The target is a J domain-containing protein from the Fusarium solani species complex. The binding site is a largely helical surface, with nonpolar side chains among charged ones.

Target sequence: MVTGLSPSRHRICVAYETLFALDARYHAEPPLFYHILSLPSTAGMHELATQLARKTAPNFEALENKDKSTTAYRRAEKEIKVLMAVGAVLMDPEVRATYDEEVVQGWKERKVRDVLMKDEMCGERWASREG

Starting binder, a 94-residue minibinder: MSEEKKVSIKIERRKLDDGYIERTMTIEANGRKYVFRKYSPEEDEDAFFDDMVKFFKLATELIKEGDDDLLVLAFMKFFALLDDGDFEVEFEEE

In silico complex, binder last:
Amino acid sequence: MVTGLSPSRHRICVAYETLFALDARYHAEPPLFYHILSLPSTAGMHELATQLARKTAPNFEALENKDKSTTAYRRAEKEIKVLMAVGAVLMDPEVRATYDEEVVQGWKERKVRDVLMKDEMCGERWASREG
Amino acid sequence: MSEEKKVSIKIERRKLDDGYIERTMTIEANGRKYVFRKYSPEEDEDAFFDDMVKFFKLATELIKEGDDDLLVLAFMKFFALLDDGDFEVEFEEE
């Protein structure tokens, strides 16, 4: 018997939790991960990998600073962590397939937050944590 | 007949005789070997983030080589480390 909760759904929920911890605006309006990469959901795996790499590159100079408390370092660190969360979902073919089928398709009819809040997605997990 | 692409990524930690922690990330990609080594006097909570930055820097160089399949495989292997639930393999040396 296959349960309604899958490792892929879990990975997606954890990725969004990471974003929420990094920036409250992501919690208020969770983005579609493809929008973070400026790519359509039909993008090939090479396009995803290339865009992940390209989006990280502008942050490298700030990350060489030995003083990790600077605003520039912290901003660059946040950007990299966001891109890592996106990659954790989109660069795994099985997780990506679940993301496309459930989040991207659901987003066409409602907001990403509403899709994530479904019990079979992240809603049950997130409700138990709040309460 | 097609050329098989191979990538492996390994992250290792070991405690040295002087108490320092040696952290090594080894990336092998189609016969090339990239070794990133860091030494710290104590456990570093940011160590995986640092490895990730080094991986992304390598990835930006791999784009220049034009081998799309190698780039994709490298990313897939790096993010597969998340499935292990443990991004680090610890070793002890006497």
């Amino acid at each position: 018997m296959v349960t309604g909760l899958s490792p892929s759904r879990h990975r997606i929920c954890v990725a969004y939790e990471t974003l929420f911890a990094l920036d409250a605006r992501y919690h208020a309006e969770p983005p579609l991960f493809y929008h973070i990469l400026s790519l359509p959901s039909t993008a090939g795996m090479h396009e995803l990998a290339t865009q992940l790499a390209r989006k990280t590159a502008p942050n490298f100079e700030a990350l060489e600073n030995k003083d990790k408390s600077t605003t520039a370092y912290r901003r660059a660190e946040k950007e990299i962590k966001v891109l890592m969360a996106v990659g954790a979902v989109l660069m795994d073919p099985e997780v990506r397939a679940t993301y496309d089928e459930e989040v991207v398709q659901g987003w066409k009819e409602r907001k990403v937050r509403d899709v994530l809040m479904k019990d079979e997605m992240c809603g049950e997990r997130w409700a138990s944590r709040e309460g | 007949m097609s050329e098989e692409k191979k990538v492996s990524i390994k992250i290792e930690r070991r405690k040295l005789d002087d108490g320092y922690i040696e952290r090594t990330m080894t990336i092998e990609a189609n016969g090339r070997k990239y070794v990133f080594r860091k030494y710290s006097p104590e456990e570093d909570e940011d160590a995986f983030f640092d490895d990730m930055v080094k991986f992304f820097k390598l990835a930006t160089e791999l784009i220049k080589e034009g081998d799309d399949d190698l780039l994709v495989l490298a990313f897939m292997k790096f993010f597969a480390l998340l499935d292990d639930g443990d991004f680090e393999v610890e070793f002890e040396e006497e």

All structures here are computed models, and all binding outcomes are predictions drawn from them rather than measurements.

The binder meets the site with two helices. Helix 1 lies against target F60, L63 and I80, while helix 2 runs from target H46 past M91 toward R11.

## Variant 1: F56L and M76Q

In comparison to the starting design, the binder carrying F56L and M76Q shows a gain in predicted affinity. On helix 1, leucine 56 keeps the phenylalanine's contacts with target T56 and F60 and trades I80 for M84. On helix 2, methionine 76 rests on target M45 and P93, whereas glutamine lies against target M91 and hydrogen-bonds to its backbone. That polar anchor may help, but the two effects cannot be separated. This variant becomes the running best.

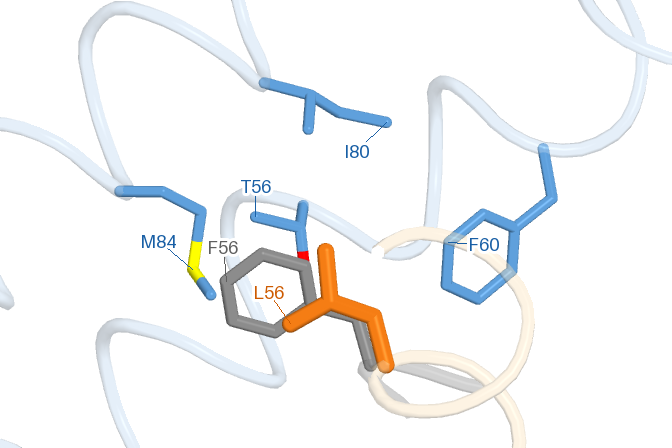
F56L beside target T56, F60, I80 and M84, with the old side chain gray, the new one orange and target residues blue. Only one of the repeated predictions is pictured each time, with dashes for its possible hydrogen bonds; the text follows the consensus of the predictions, so the two can differ.

## Variant 2: L82E

Once L82E is introduced, the binder is predicted to be much weaker, and no reliable bound arrangement emerges. Binder L82, on helix 2, has no steady target contact in the running best, though it touches target M84 in the starting design. A charge may be costly so near that nonpolar surface. L82 stays.

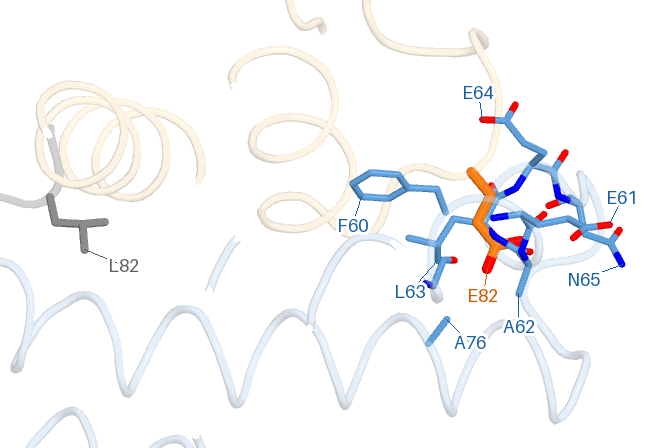
L82E laid onto the earlier design's pose, with target residues including F60, L63 and E64.

## Variant 3: I63K

The I63K change is predicted to help binding. Like isoleucine, this helix 1 lysine lies against target T50 and A53, plausibly using its hydrocarbon stem while its charge stays in water. Elsewhere, binder M52 gains target I80, while binder V53 and L71 lose target F60 and T50, respectively. The contacts offer no clear explanation for the gain. K63 joins the running best.

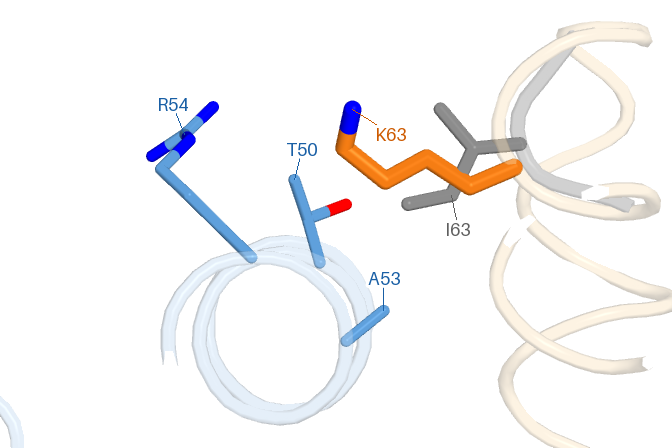
I63K with target T50, A53 and R54.

## Variant 4: K54R and A74I

The binder carrying K54R and A74I underperforms the running best in modelled binding. Neither position, one on each helix, holds a steady target contact before or after. Binder V53 regains target F60, but binder F75 loses target M84 and M91, which suggests an indirect shift in packing. Neither mutation is kept.

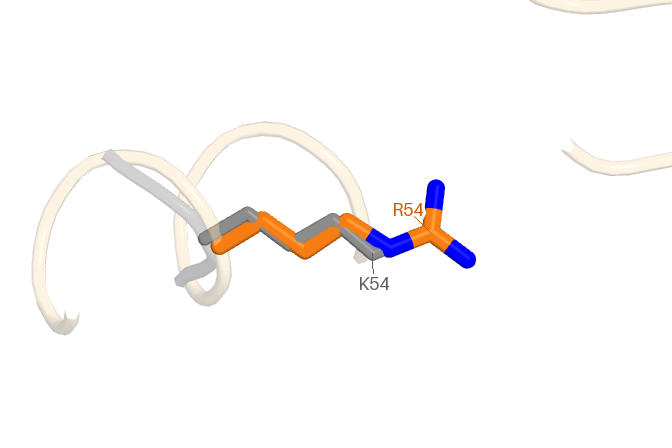
K54R, with no target residue close enough to draw.

## Variant 5: M52K and D69E

Compared with the running best, the binder with M52K and D69E shows a large loss of predicted affinity. Binder M52 nestles against target I80 and M84; lysine keeps only M84 and brings a charge to a greasy patch. On helix 2, binder D69 hydrogen-bonds to target H46, which the longer glutamate only grazes. Either change could be responsible, and both are dropped.

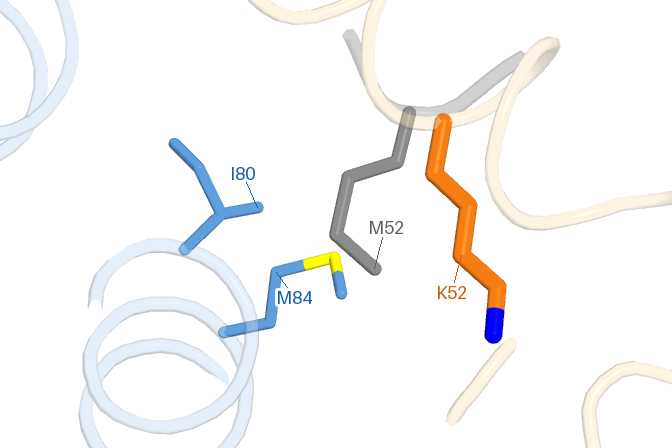
M52K with target I80 and M84.

## Variant 6: D50S, L56Q, Q76V and F79L

Once D50S, L56Q, Q76V and F79L are introduced, the binder is expected to be far weaker, with no dependable placement on the target. Binder D50 only brushes target K68, but the other positions do more. Glutamine 56 puts a polar group in a nonpolar cluster, and valine 76 has no side-chain donor for the target M91 backbone. Leucine 79 shrinks a side chain that spans target M84, G87, A88 and M91. The blame cannot be divided, and the running best stands.

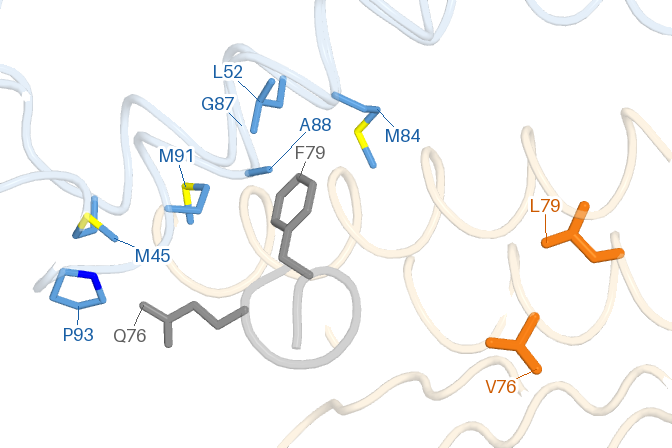
F79L and Q76V laid onto the earlier design's pose, with target residues including M84, A88, M91 and P93.

## Variant 7: F55V

The F55V change badly hurts predicted binding. Binder F55, on helix 1, leans on target M84, which the short valine does not steadily reach. Binder M52, V72 and F75 also lose contacts, although V53 and F79 gain some. The ring may therefore support the packing around it. F55 is retained.

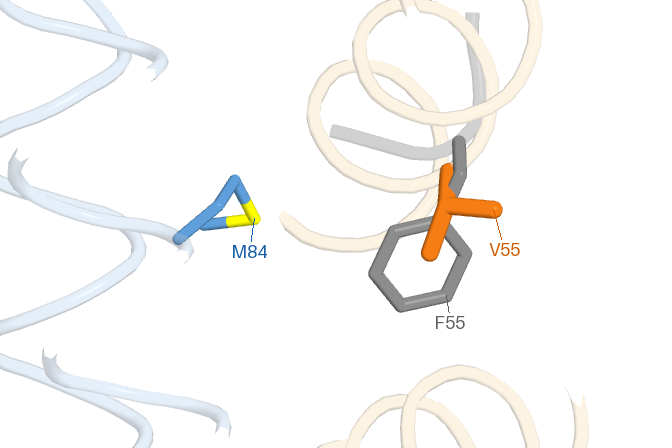
F55V with target M84.

## Variant 8: F55Y

The binder carrying F55Y falls far short of the running best in computed binding. Tyrosine keeps the ring yet also loses target M84, and binder M52 and V72 again let go of target I80 and M91, respectively. Taken with valine, this suggests that the position needs both bulk and a nonpolar tip. F55 stays.

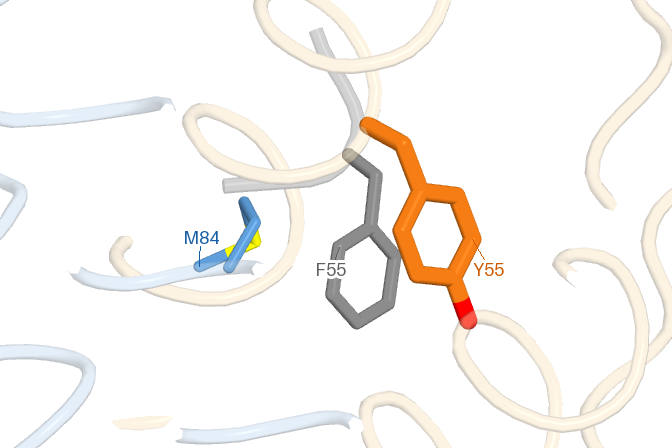
F55Y with target M84.

## Variant 9: D46N, F55Y, D69E and F75Y

Against the running best, the binder with D46N, F55Y, D69E and F75Y shows a steep drop in predicted affinity. Asparagine 46 removes a like charge near target E77 but forfeits a salt bridge to target K68. Tyrosine 55 again loses target M84, and glutamate 69 the hydrogen bond to target H46. Tyrosine 75 keeps target A49, L52, A53 and M91 and bonds to the A53 backbone, but loses M84. F55Y is very costly alone, so the others are hard to judge. None is kept.

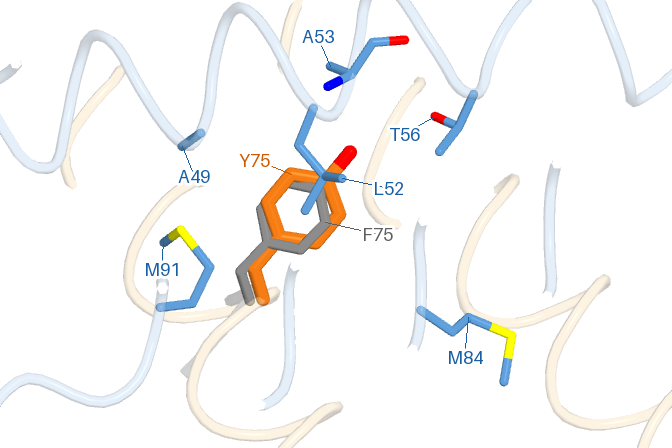
F75Y with target A49, L52, A53, T56, M84 and M91.

## Variant 10: M52Q, K63M, L71G and F75N

With M52Q, K63M, L71G and F75N, the binder is modelled as much weaker and finds no convincing pose. Methionine replaces the lysine beside target T50 and A53, and glycine removes the side chain touching target A49. Amides replace binder M52 and F75, which both cover nonpolar surface around target M84. Lost hydrophobic packing is a likely cause, and all four are discarded.

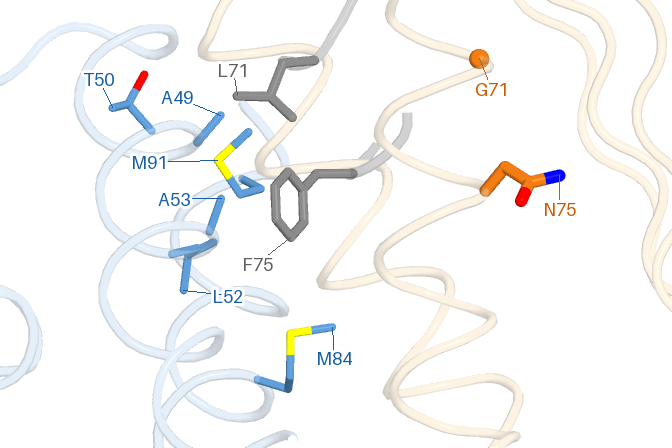
F75N and L71G laid onto the earlier design's pose, with target residues including A49, L52, A53 and M91.

## Variant 11: L56P

The L56P change severely hurts predicted binding, leaving the pose uncertain. Binder L56 sits among target T56, F60, I80 and M84. Proline has less reach and lacks the backbone NH that a helix needs, so it probably disrupts both the packing and helix 1. L56 remains.

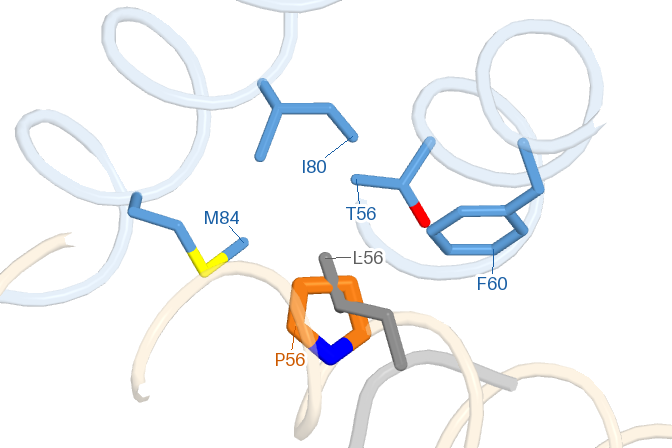
L56P with target T56, F60, I80 and M84.

## Variant 12: D68I, D69N, L71I and Q76V

The binder carrying D68I, D69N, L71I and Q76V greatly underperforms the running best in the prediction and has no trustworthy pose. Both binder aspartates beside target H46 are replaced, as are the leucine on target A49 and the glutamine bonded to target M91. Isoleucine and valine branch close to the backbone, which may also strain helix 2. No single cause can be isolated, and the set is dropped.

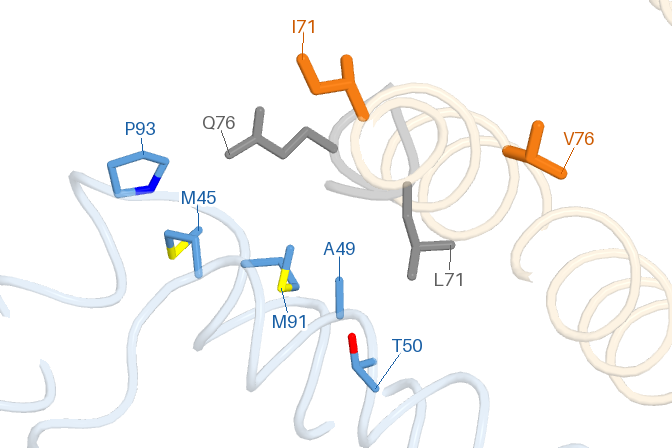
Q76V and L71I laid onto the earlier design's pose, with target M45, A49, T50, M91 and P93.

## Variant 13: F75E and F79S

Relative to the running best, the binder with F75E and F79S shows a large loss of expected affinity, and no credible complex results. These rings sit a turn apart on helix 2 and cover target A49, L52, A53, M84, G87, A88 and M91. A carboxylate and a small hydroxyl side chain are presumably poor partners for so nonpolar a surface. Both phenylalanines stay.

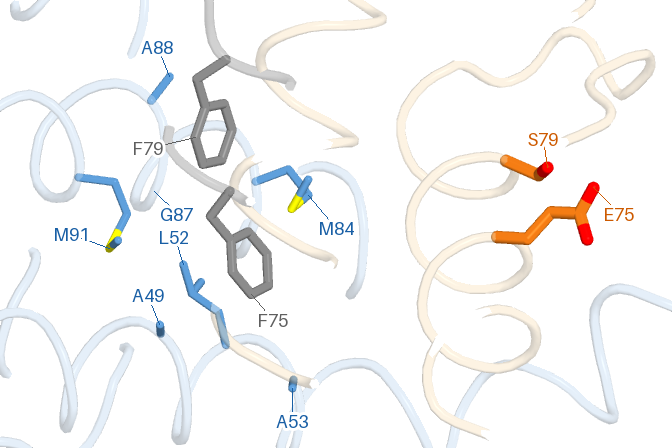
F75E and F79S laid onto the earlier design's pose, with target residues including L52, M84, A88 and M91.

## Variant 14: L71V

Once L71V is introduced, the binder is predicted to be neither appreciably tighter nor weaker. Leucine rests on target A49, valine hardly reaches it, and binder K63 gains a hydrogen bond to target T50. The A49 contact seems either minor or readily offset. The running best keeps L71.

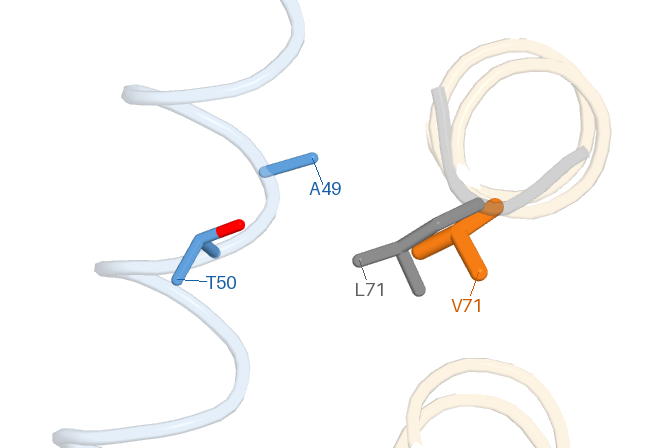
L71V with target A49 and T50.

## Variant 15: R13E, K77G, L82M and G85R

Together, R13E, K77G, L82M and G85R help predicted binding. Binder positions 13, on a strand, and 77, on helix 2, have no steady target contact before or after. Leucine 82 only skims target A88, whereas flexible methionine settles on target M84. In a binder loop, arginine 85 reaches the target where glycine does not, forming a salt bridge with D92 and lying against R11 despite the like charge.

Binder F79 also gains target L52, while binder F55 loses target M84 and binder K57 its salt bridge to target E64. The new contacts plausibly outweigh these losses, though no one mutation can be credited. All four enter the running best.

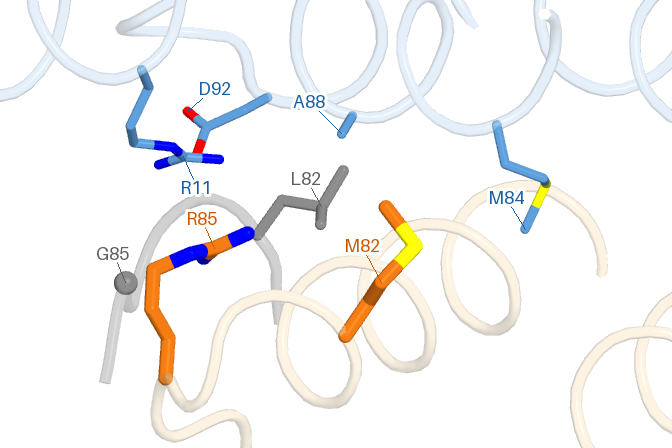
G85R and L82M, with the old binder laid onto the new pose, beside target R11, M84, A88 and D92.

## Variant 16: D46E, V53N, K63R and L71F

The binder carrying D46E, V53N, K63R and L71F trails the running best in modelled binding. Glutamate 46 gains a salt bridge to target K68, and phenylalanine 71 extends from target A49 to H46 and T50. However, polar asparagine 53 loses target L63, and arginine 63 loses target A53. The hydrogen bond to target H46 passes from binder D69 to D68. Lost nonpolar packing may outweigh the additions, and none is kept.

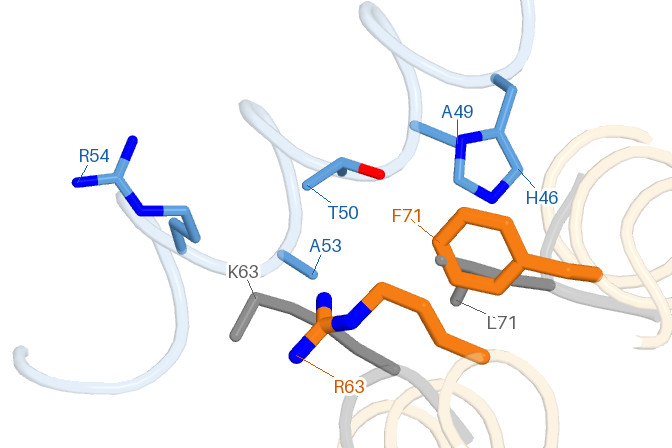
L71F and K63R with target H46, A49, T50, A53 and R54.

## What the target wants

Variant 15 is the best design overall, with a confidently modelled interface and far better predicted binding than the start. It carries R13E, F56L, I63K, M76Q, K77G, L82M and G85R.

Final sequence: MSEEKKVSIKIEERKLDDGYIERTMTIEANGRKYVFRKYSPEEDEDAFFDDMVKFLKLATELKKEGDDDLLVLAFQGFFALMDDRDFEVEFEEE

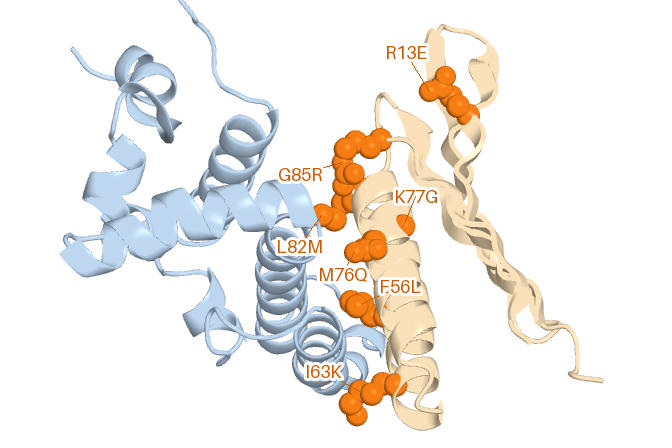
The final complex, with the target pale blue, the binder pale orange and side chains that differ from the start as orange spheres.

The predictions favor a hydrophobic core. Binder F49, M52, V53 and L56 cover the patch around target F60, L63, I80 and M84, while binder F75, F78, F79 and M82 extend the cover across target L52, M84 and M91. Phenylalanine is preferred at binder 55, perhaps as structural support, since its direct contact is absent from the final model.

Around that core, the favored design places polar groups by specific partners: binder D69 at target H46, Q76 at the target M91 backbone, D83 at target R11 and R85 at target D92. Lysine beats isoleucine at binder 63, and binder 71 tolerates valine. The predictions argue against polar or charged replacements in the core, glutamate at binder 82, proline at binder 56, and valine or tyrosine at binder 55.